# Variants of a minibinder against Self-protective colicin-like immunity

The target is the Self-protective colicin-like immunity protein from Actinomycetes.

Target sequence: MTGPGLDEIEAWFDAVLSGRVTRDEADRWAMRWLRDDSAGLVELDAEQLWALDLLGGIDLPDGSGAGFLHSEEQVREWRDEVRVRRRQSA

Starting binder sequence: PPPGDRELSPEERARHVRYLREALEAVKKAKAGELPDPERVKRMLEEAVLELDERNSFGREVKRILEQAIVLLALTIAARRQ

The predicted pose of the binder on its target:
């Protein structure tokens, strides 16, 4: 297993939503995989890239306030999409 | 110069804010599948990075965000073409 499966990526979304990890921690984790793929050190498939790309940049600010670019509601919707795709791939 | 950052003129600051907002909006649209011509937007942001003032702490933060946005746009484009 060279990259994270959708089950692990979904767990990171859950951890962000529950507060077990910060958005900064989740971004660092996702971006490490994405950078390694870009450098040819890991080969991620299309589903892995799609899901990690949602988690990458999750810590981005909204630009003018104290909040995040992506609302908690948006993050929950992404977690649900990852869950759906994980179940369809089973 | 120490102890403070170089101050941006109002025009410089407005330009930095505009690039920041464009980058954030591009990321939001790209993730929603609603960004027309993401390759053009990526190139525009790459050019904008060259105009940022790195002697100012706000300019360094804007550059960091734009660079992250550029990487995310490239990856979003690649993920969708598969």
């Amino acid at each position: 297993m060279t990259g994270p499966g959708l089950d692990e990526i979904e767990a990171w979304f859950d951890a962000v939503l529950s507060g077990r990890v910060t958005r900064d921690e989740a971004d660092r984790w996702a971006m490490r995989w994405l950078r390694d793929d870009s450098a040819g050190l890991v080969e991620l498939d299309a589903e892995q890239l799609w899901a990690l790309d949602l988690l990458g940049g999750i810590d981005l600010p909204d630009g003018s306030g104290a909040g995040f670019l992506h609302s908690e509601e948006q993050v929950r919707e992404w977690r649900d999409e990852v869950r759906v795709r994980r179940r369809q791939s089973a | 110069p120490p102890p403070g950052d170089r101050e941006l003129s109002p025009e410089e600051r407005a330009r930095h804010v505009r690039y920041l907002r464009e980058a954030l909006e591009a990321v939001k649209k790209a993730k929603a599948g609603e960004l027309p011509d993401p390759e053009r937007v990526k190139r525009m942001l790459e050019e904008a990075v060259l105009e940022l003032d790195e002697r100012n702490s706000f300019g360094r933060e804007v550059k960091r965000i734009l660079e992250q946005a550029i990487v995310l746009l490239a990856l979003t484009i690649a993920a969708r073409r598969q």

All structures and outcomes here are computed, so each verdict rests on a predicted complex and none on an experiment.

## Mutant 1: A78K

The modelled interface after A78K is plausibly more stable than that of the parent, here the starting design. A78, in binder helix 3, has no consistent contact with the target. Lysine reaches target D37 to form a salt bridge and lies against target L49, so both its charge and its long aliphatic stem probably help. The change is carried forward.

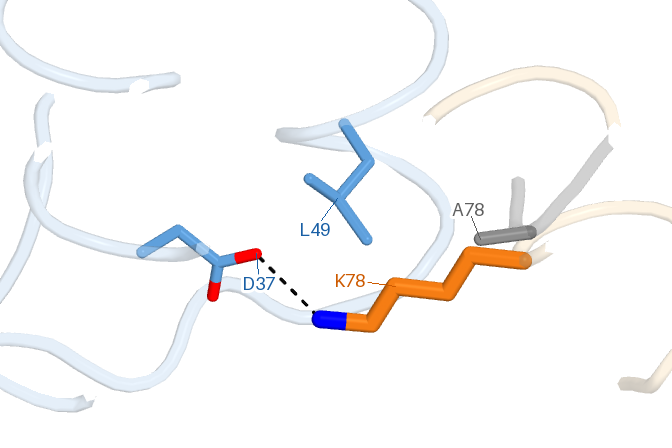
A78K beside target D37 and L49, with the old side chain in gray, the new one in orange and target residues in blue. Only one of the repeated predictions is pictured each time, with dashes for its possible hydrogen bonds; some don't hold up in repeat predictions, and the text doesn't count them.

## Mutant 2: Q82I

After Q82I, the binder is predicted to match the parent in affinity. Q82, the binder's last residue, sits in a loop and only grazes target A46. Isoleucine meets that alanine more fully, but so small a contact at the chain end appears to add little. The parent is retained.

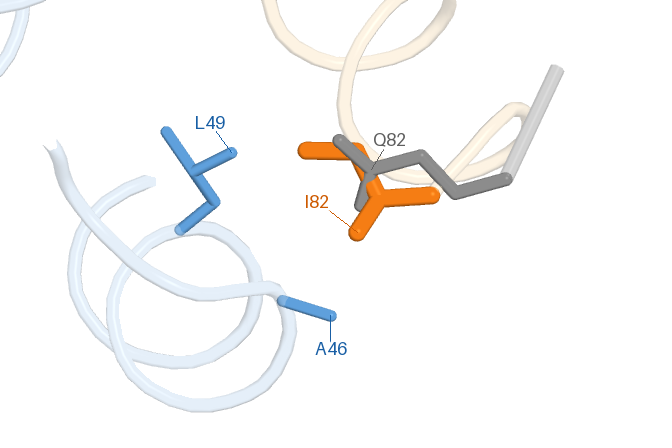
Q82I with target A46 and L49.

## Mutant 3: A79L

After A79L, the binder is expected to hold the target more tightly than the parent does. Alanine at this helix 3 position makes no lasting contact, whereas leucine rests against target L49, W50 and D53. The longer side chain likely covers nonpolar surface that alanine cannot reach. The parent becomes A78K+A79L.

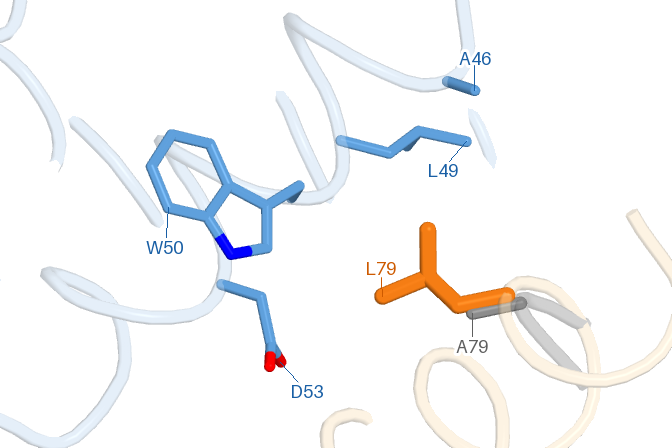
A79L with target A46, L49, W50 and D53.

## Mutant 4: K31H

When K31H is introduced into the parent, predicted binding is greatly weakened. K31, in binder helix 1, hydrogen-bonds to the backbone of target D53 and G56 and lies against target W78. Histidine keeps the D53 bond and the W78 contact but loses the G56 bond, and binder L79 loses touch with target D53. A shorter, mostly neutral ring is probably a poor substitute for lysine's ammonium group among backbone carbonyls. The change is dropped.

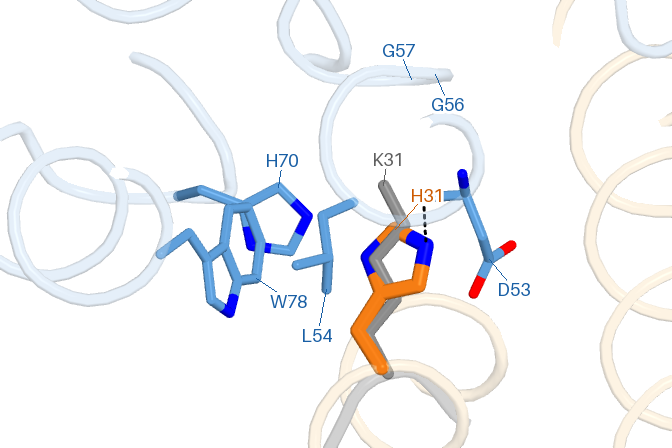
K31H with target D53, L54, G56, H70 and W78.

## Mutant 5: L75Y

L75Y gives essentially no change in predicted binding. L75, in binder helix 3, touches target L34 and L49. Tyrosine preserves those contacts and adds hydrogen bonds to target D37 and the backbone of target L34 and S38. The cost of accommodating a large ring and desolvating its hydroxyl may cancel these additions. The parent stays as it is.

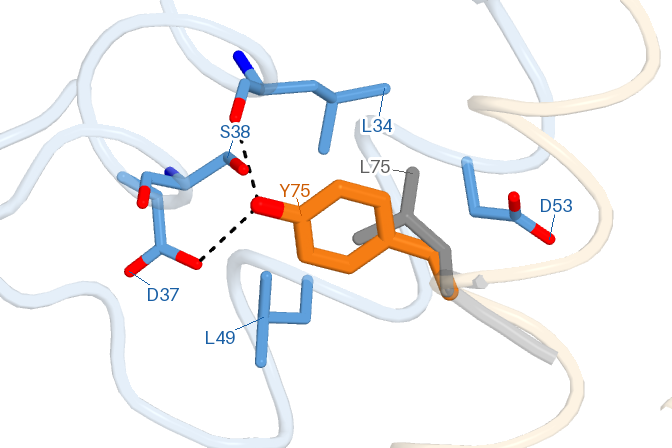
L75Y with target L34, D37, S38 and L49.

## Mutant 6: K31Y

The interface after K31Y is predicted to be far less stable. The parent's lysine bonds to the target backbone at D53 and G56, but the mutant cannot be placed reliably, so its contacts are unknown. A bulky, uncharged ring presumably cannot reproduce those bonds. Binder K31 is kept.

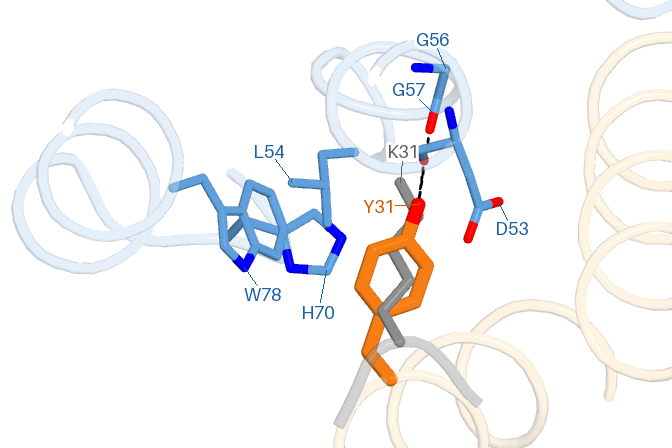
K31Y with target D53, L54, G56, H70 and W78.

## Mutant 7: L24F

After L24F, the binder is expected to show a large loss in affinity relative to the parent. L24, in binder helix 1, nestles against target loop residues L60, P61 and L69. The mutant's modelled position is too uncertain to assign contacts. Since phenylalanine is also hydrophobic, its size or shape is the likely problem. The change is discarded.

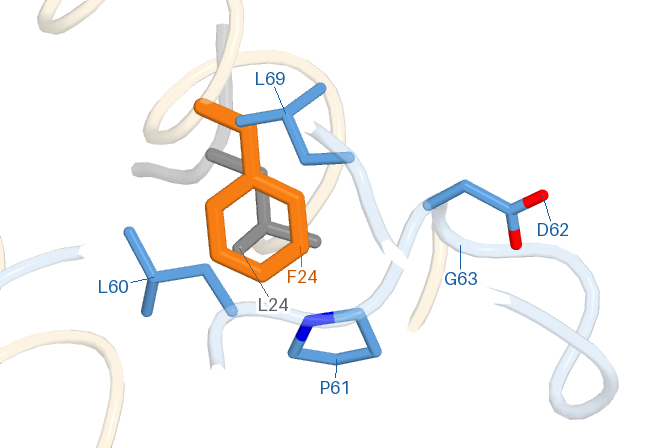
L24F with target L60, P61, D62, G63 and L69.

## Mutant 8: L75A

After L75A, the binder is predicted to grip the target far more tightly than the parent does. Alanine gives up leucine's contact with target L34, keeps target L49 and picks up target D53. Elsewhere, binder K31 gains contacts with target L54 and H70, and binder V71 now meets target L34.

A small residue here may let both binder helices settle more snugly. On that reading, leucine and tyrosine are both oversized, with tyrosine's hydrogen bonds offsetting its extra bulk. The parent becomes L75A+A78K+A79L.

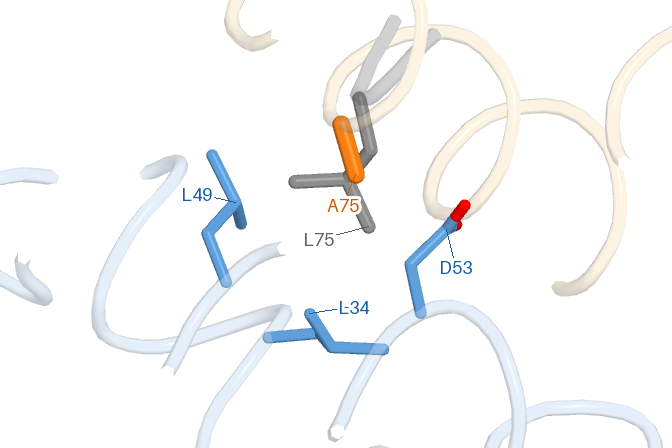
L75A with target L34, L49 and D53.

## Mutant 9: K78A

When K78A is introduced into the parent, computed binding is left essentially unchanged. The reversion removes the salt bridge to target D37 and leaves only a glancing contact with target L49. These contacts do not explain why lysine helps in mutant 1 yet is dispensable here, though it may matter less once binder A75 and L79 are present. The parent keeps K78.

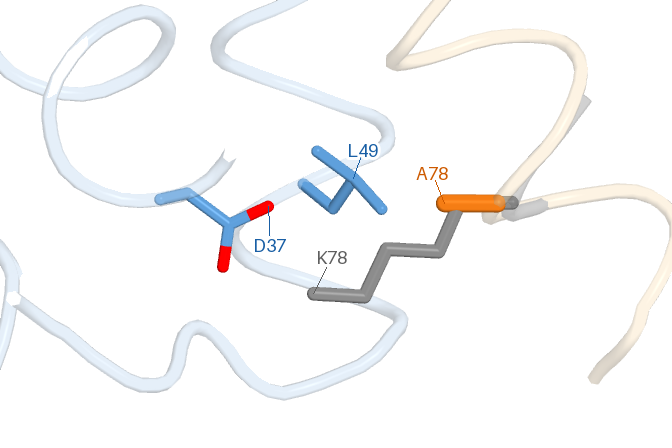
K78A with target D37 and L49.

## Mutant 10: K28V

K28V makes no appreciable difference to predicted binding. At this helix 1 position, lysine and valine both touch target L69. Binder L72 and T76 gain a contact and a hydrogen bond, respectively, with target D53, and binder L79 reaches target A46. Meanwhile, binder L24 loses target P61, and binder K31 loses its bond to the target D53 backbone. The shifts may balance out, and the change is not adopted.

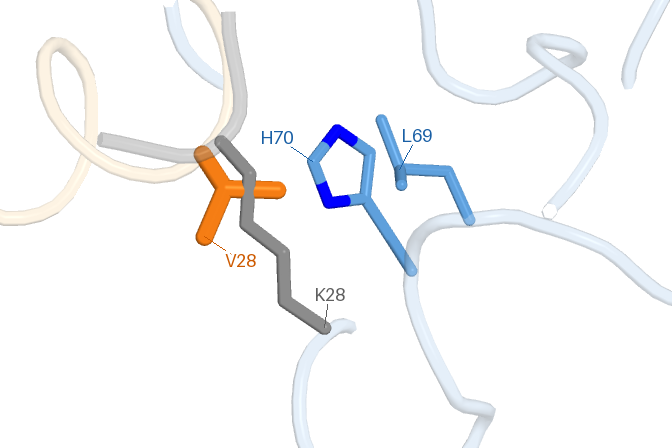
K28V with target L69 and H70.

## Mutant 11: Q82I

With Q82I made in the current parent, the modelled interface is plausibly as stable as before. Glutamine and isoleucine each rest on target A46. As in mutant 2, a more hydrophobic terminus offers no evident advantage, and binder Q82 stays.

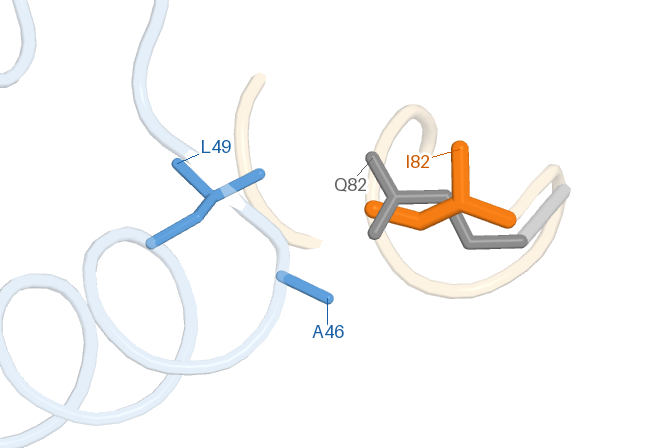
Q82I beside target A46 and L49.

## Mutant 12: K31E

After K31E, predicted affinity falls far below the parent's. Binder K31 bonds to the backbone of target D53, L54 and G56, flanked by target H70 and W78. No dependable placement emerges for the mutant. A carboxylate cannot donate those hydrogen bonds and would probably be repelled by the carbonyl oxygens. The change is rejected.

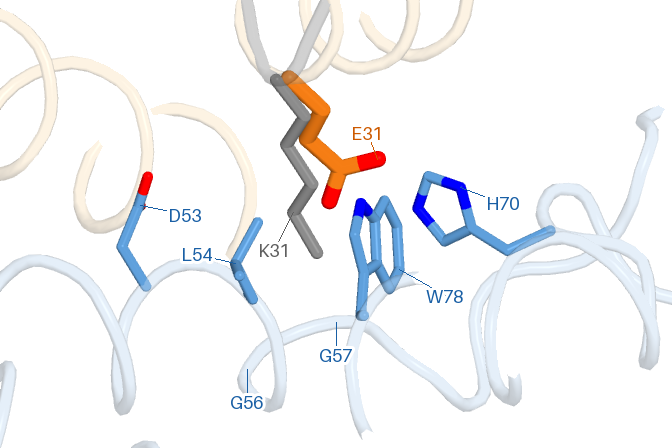
K31E, overlaid on the parent's pose, with target D53, L54, G56, H70 and W78.

## Mutant 13: K28D

After K28D, the binder is expected to hold on about as tightly as the parent does. Aspartate still touches target L69. Binder T76 gains a hydrogen bond to target D53, and binder L79 meets target A46. In exchange, binder V27 loses target L69, and binder K31 loses its links to target D53 and H70. Charge at binder position 28 seems unimportant, and the parent is retained.

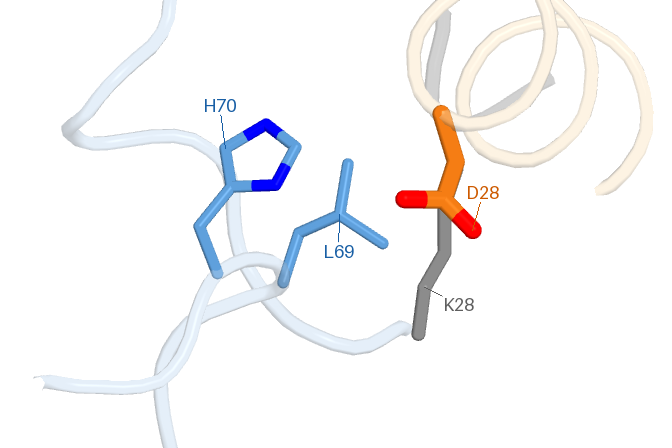
K28D with target L69 and H70.

## Mutant 14: L79V

When L79V is introduced, modelled binding stays much the same. Like leucine, valine lies against target L49 and W50, which suggests that it is large enough for this patch. Binder T76 gains hydrogen bonds to target D53, while binder K31 loses its bond to that residue and binder A75 parts from target L49. The parent keeps L79.

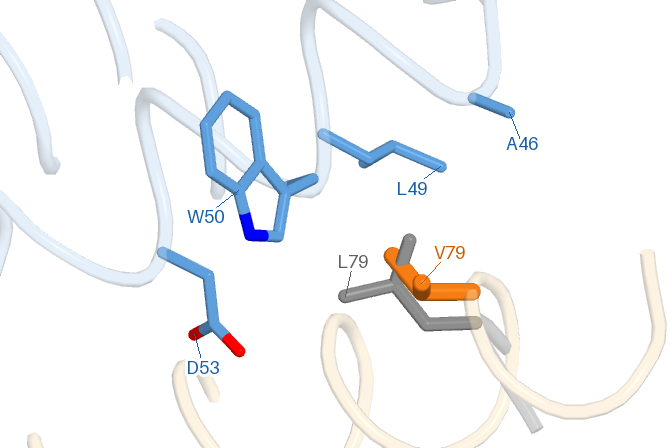
L79V with target A46, L49, W50 and D53.

## Mutant 15: K28T

K28T yields a binder predicted to be on a par with the parent. Lysine's contact with target L69 becomes marginal with threonine. Binder L72 and T76 engage target D53, and binder L79 reaches target A46, with no net benefit. Together with valine and aspartate, threonine points to a tolerant position. The change is not carried forward.

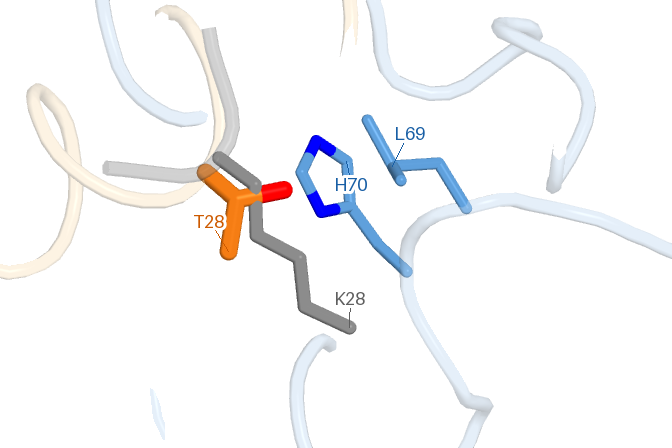
K28T with target L69 and H70.

## Mutant 16: K31H

With K31H made in the current parent, the computed interface is plausibly less stable. Histidine still touches target H70 and W78 and bonds to the target D53 backbone, but lysine's bonds to target L54 and G56 are gone. A new contact between binder L79 and target A46 apparently does not compensate. The penalty is milder than in mutant 4, but lysine again stays.

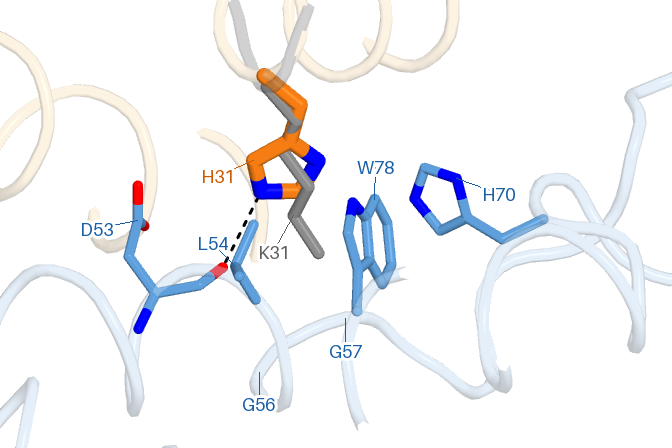
K31H beside target D53, L54, G56, H70 and W78.

## The best design and what the target favors

The best design is L75A+A78K+A79L. It is predicted to bind far better than the start, and its interface is modelled with confidence.

Final sequence: PPPGDRELSPEERARHVRYLREALEAVKKAKAGELPDPERVKRMLEEAVLELDERNSFGREVKRILEQAIVLLAATIKLRRQ

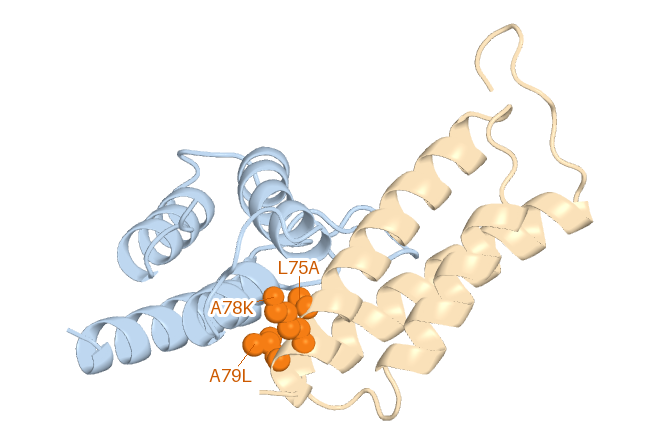
The whole final complex, with the target in pale blue, the binder in pale orange and side chains that differ from the start as orange spheres.

On binder helix 1, the predictions favor lysine at position 31, where it can donate hydrogen bonds to the backbone of target D53, L54 and G56. Histidine, tyrosine and glutamate are all disfavored there. Binder position 24 favors leucine over the bulkier phenylalanine against target L60, P61 and L69.

On binder helix 3, they favor a small residue, alanine, at position 75 and an aliphatic one, leucine or valine, at position 79 against target L49 and W50. Binder K78 pairs with target D37 but is dispensable in the best design. Binder positions 28 and 82 tolerate every substitution tried.

Binder V27, I65, V71 and L72 supply further nonpolar contacts, binder R64 forms a salt bridge with target D59, and binder Q68 hydrogen-bonds to target D27 and D59, although no mutant tests their importance. Overall, the predictions favor a binder that keeps K31 and L24, covers the nonpolar patch opposite position 79 and avoids bulk at position 75.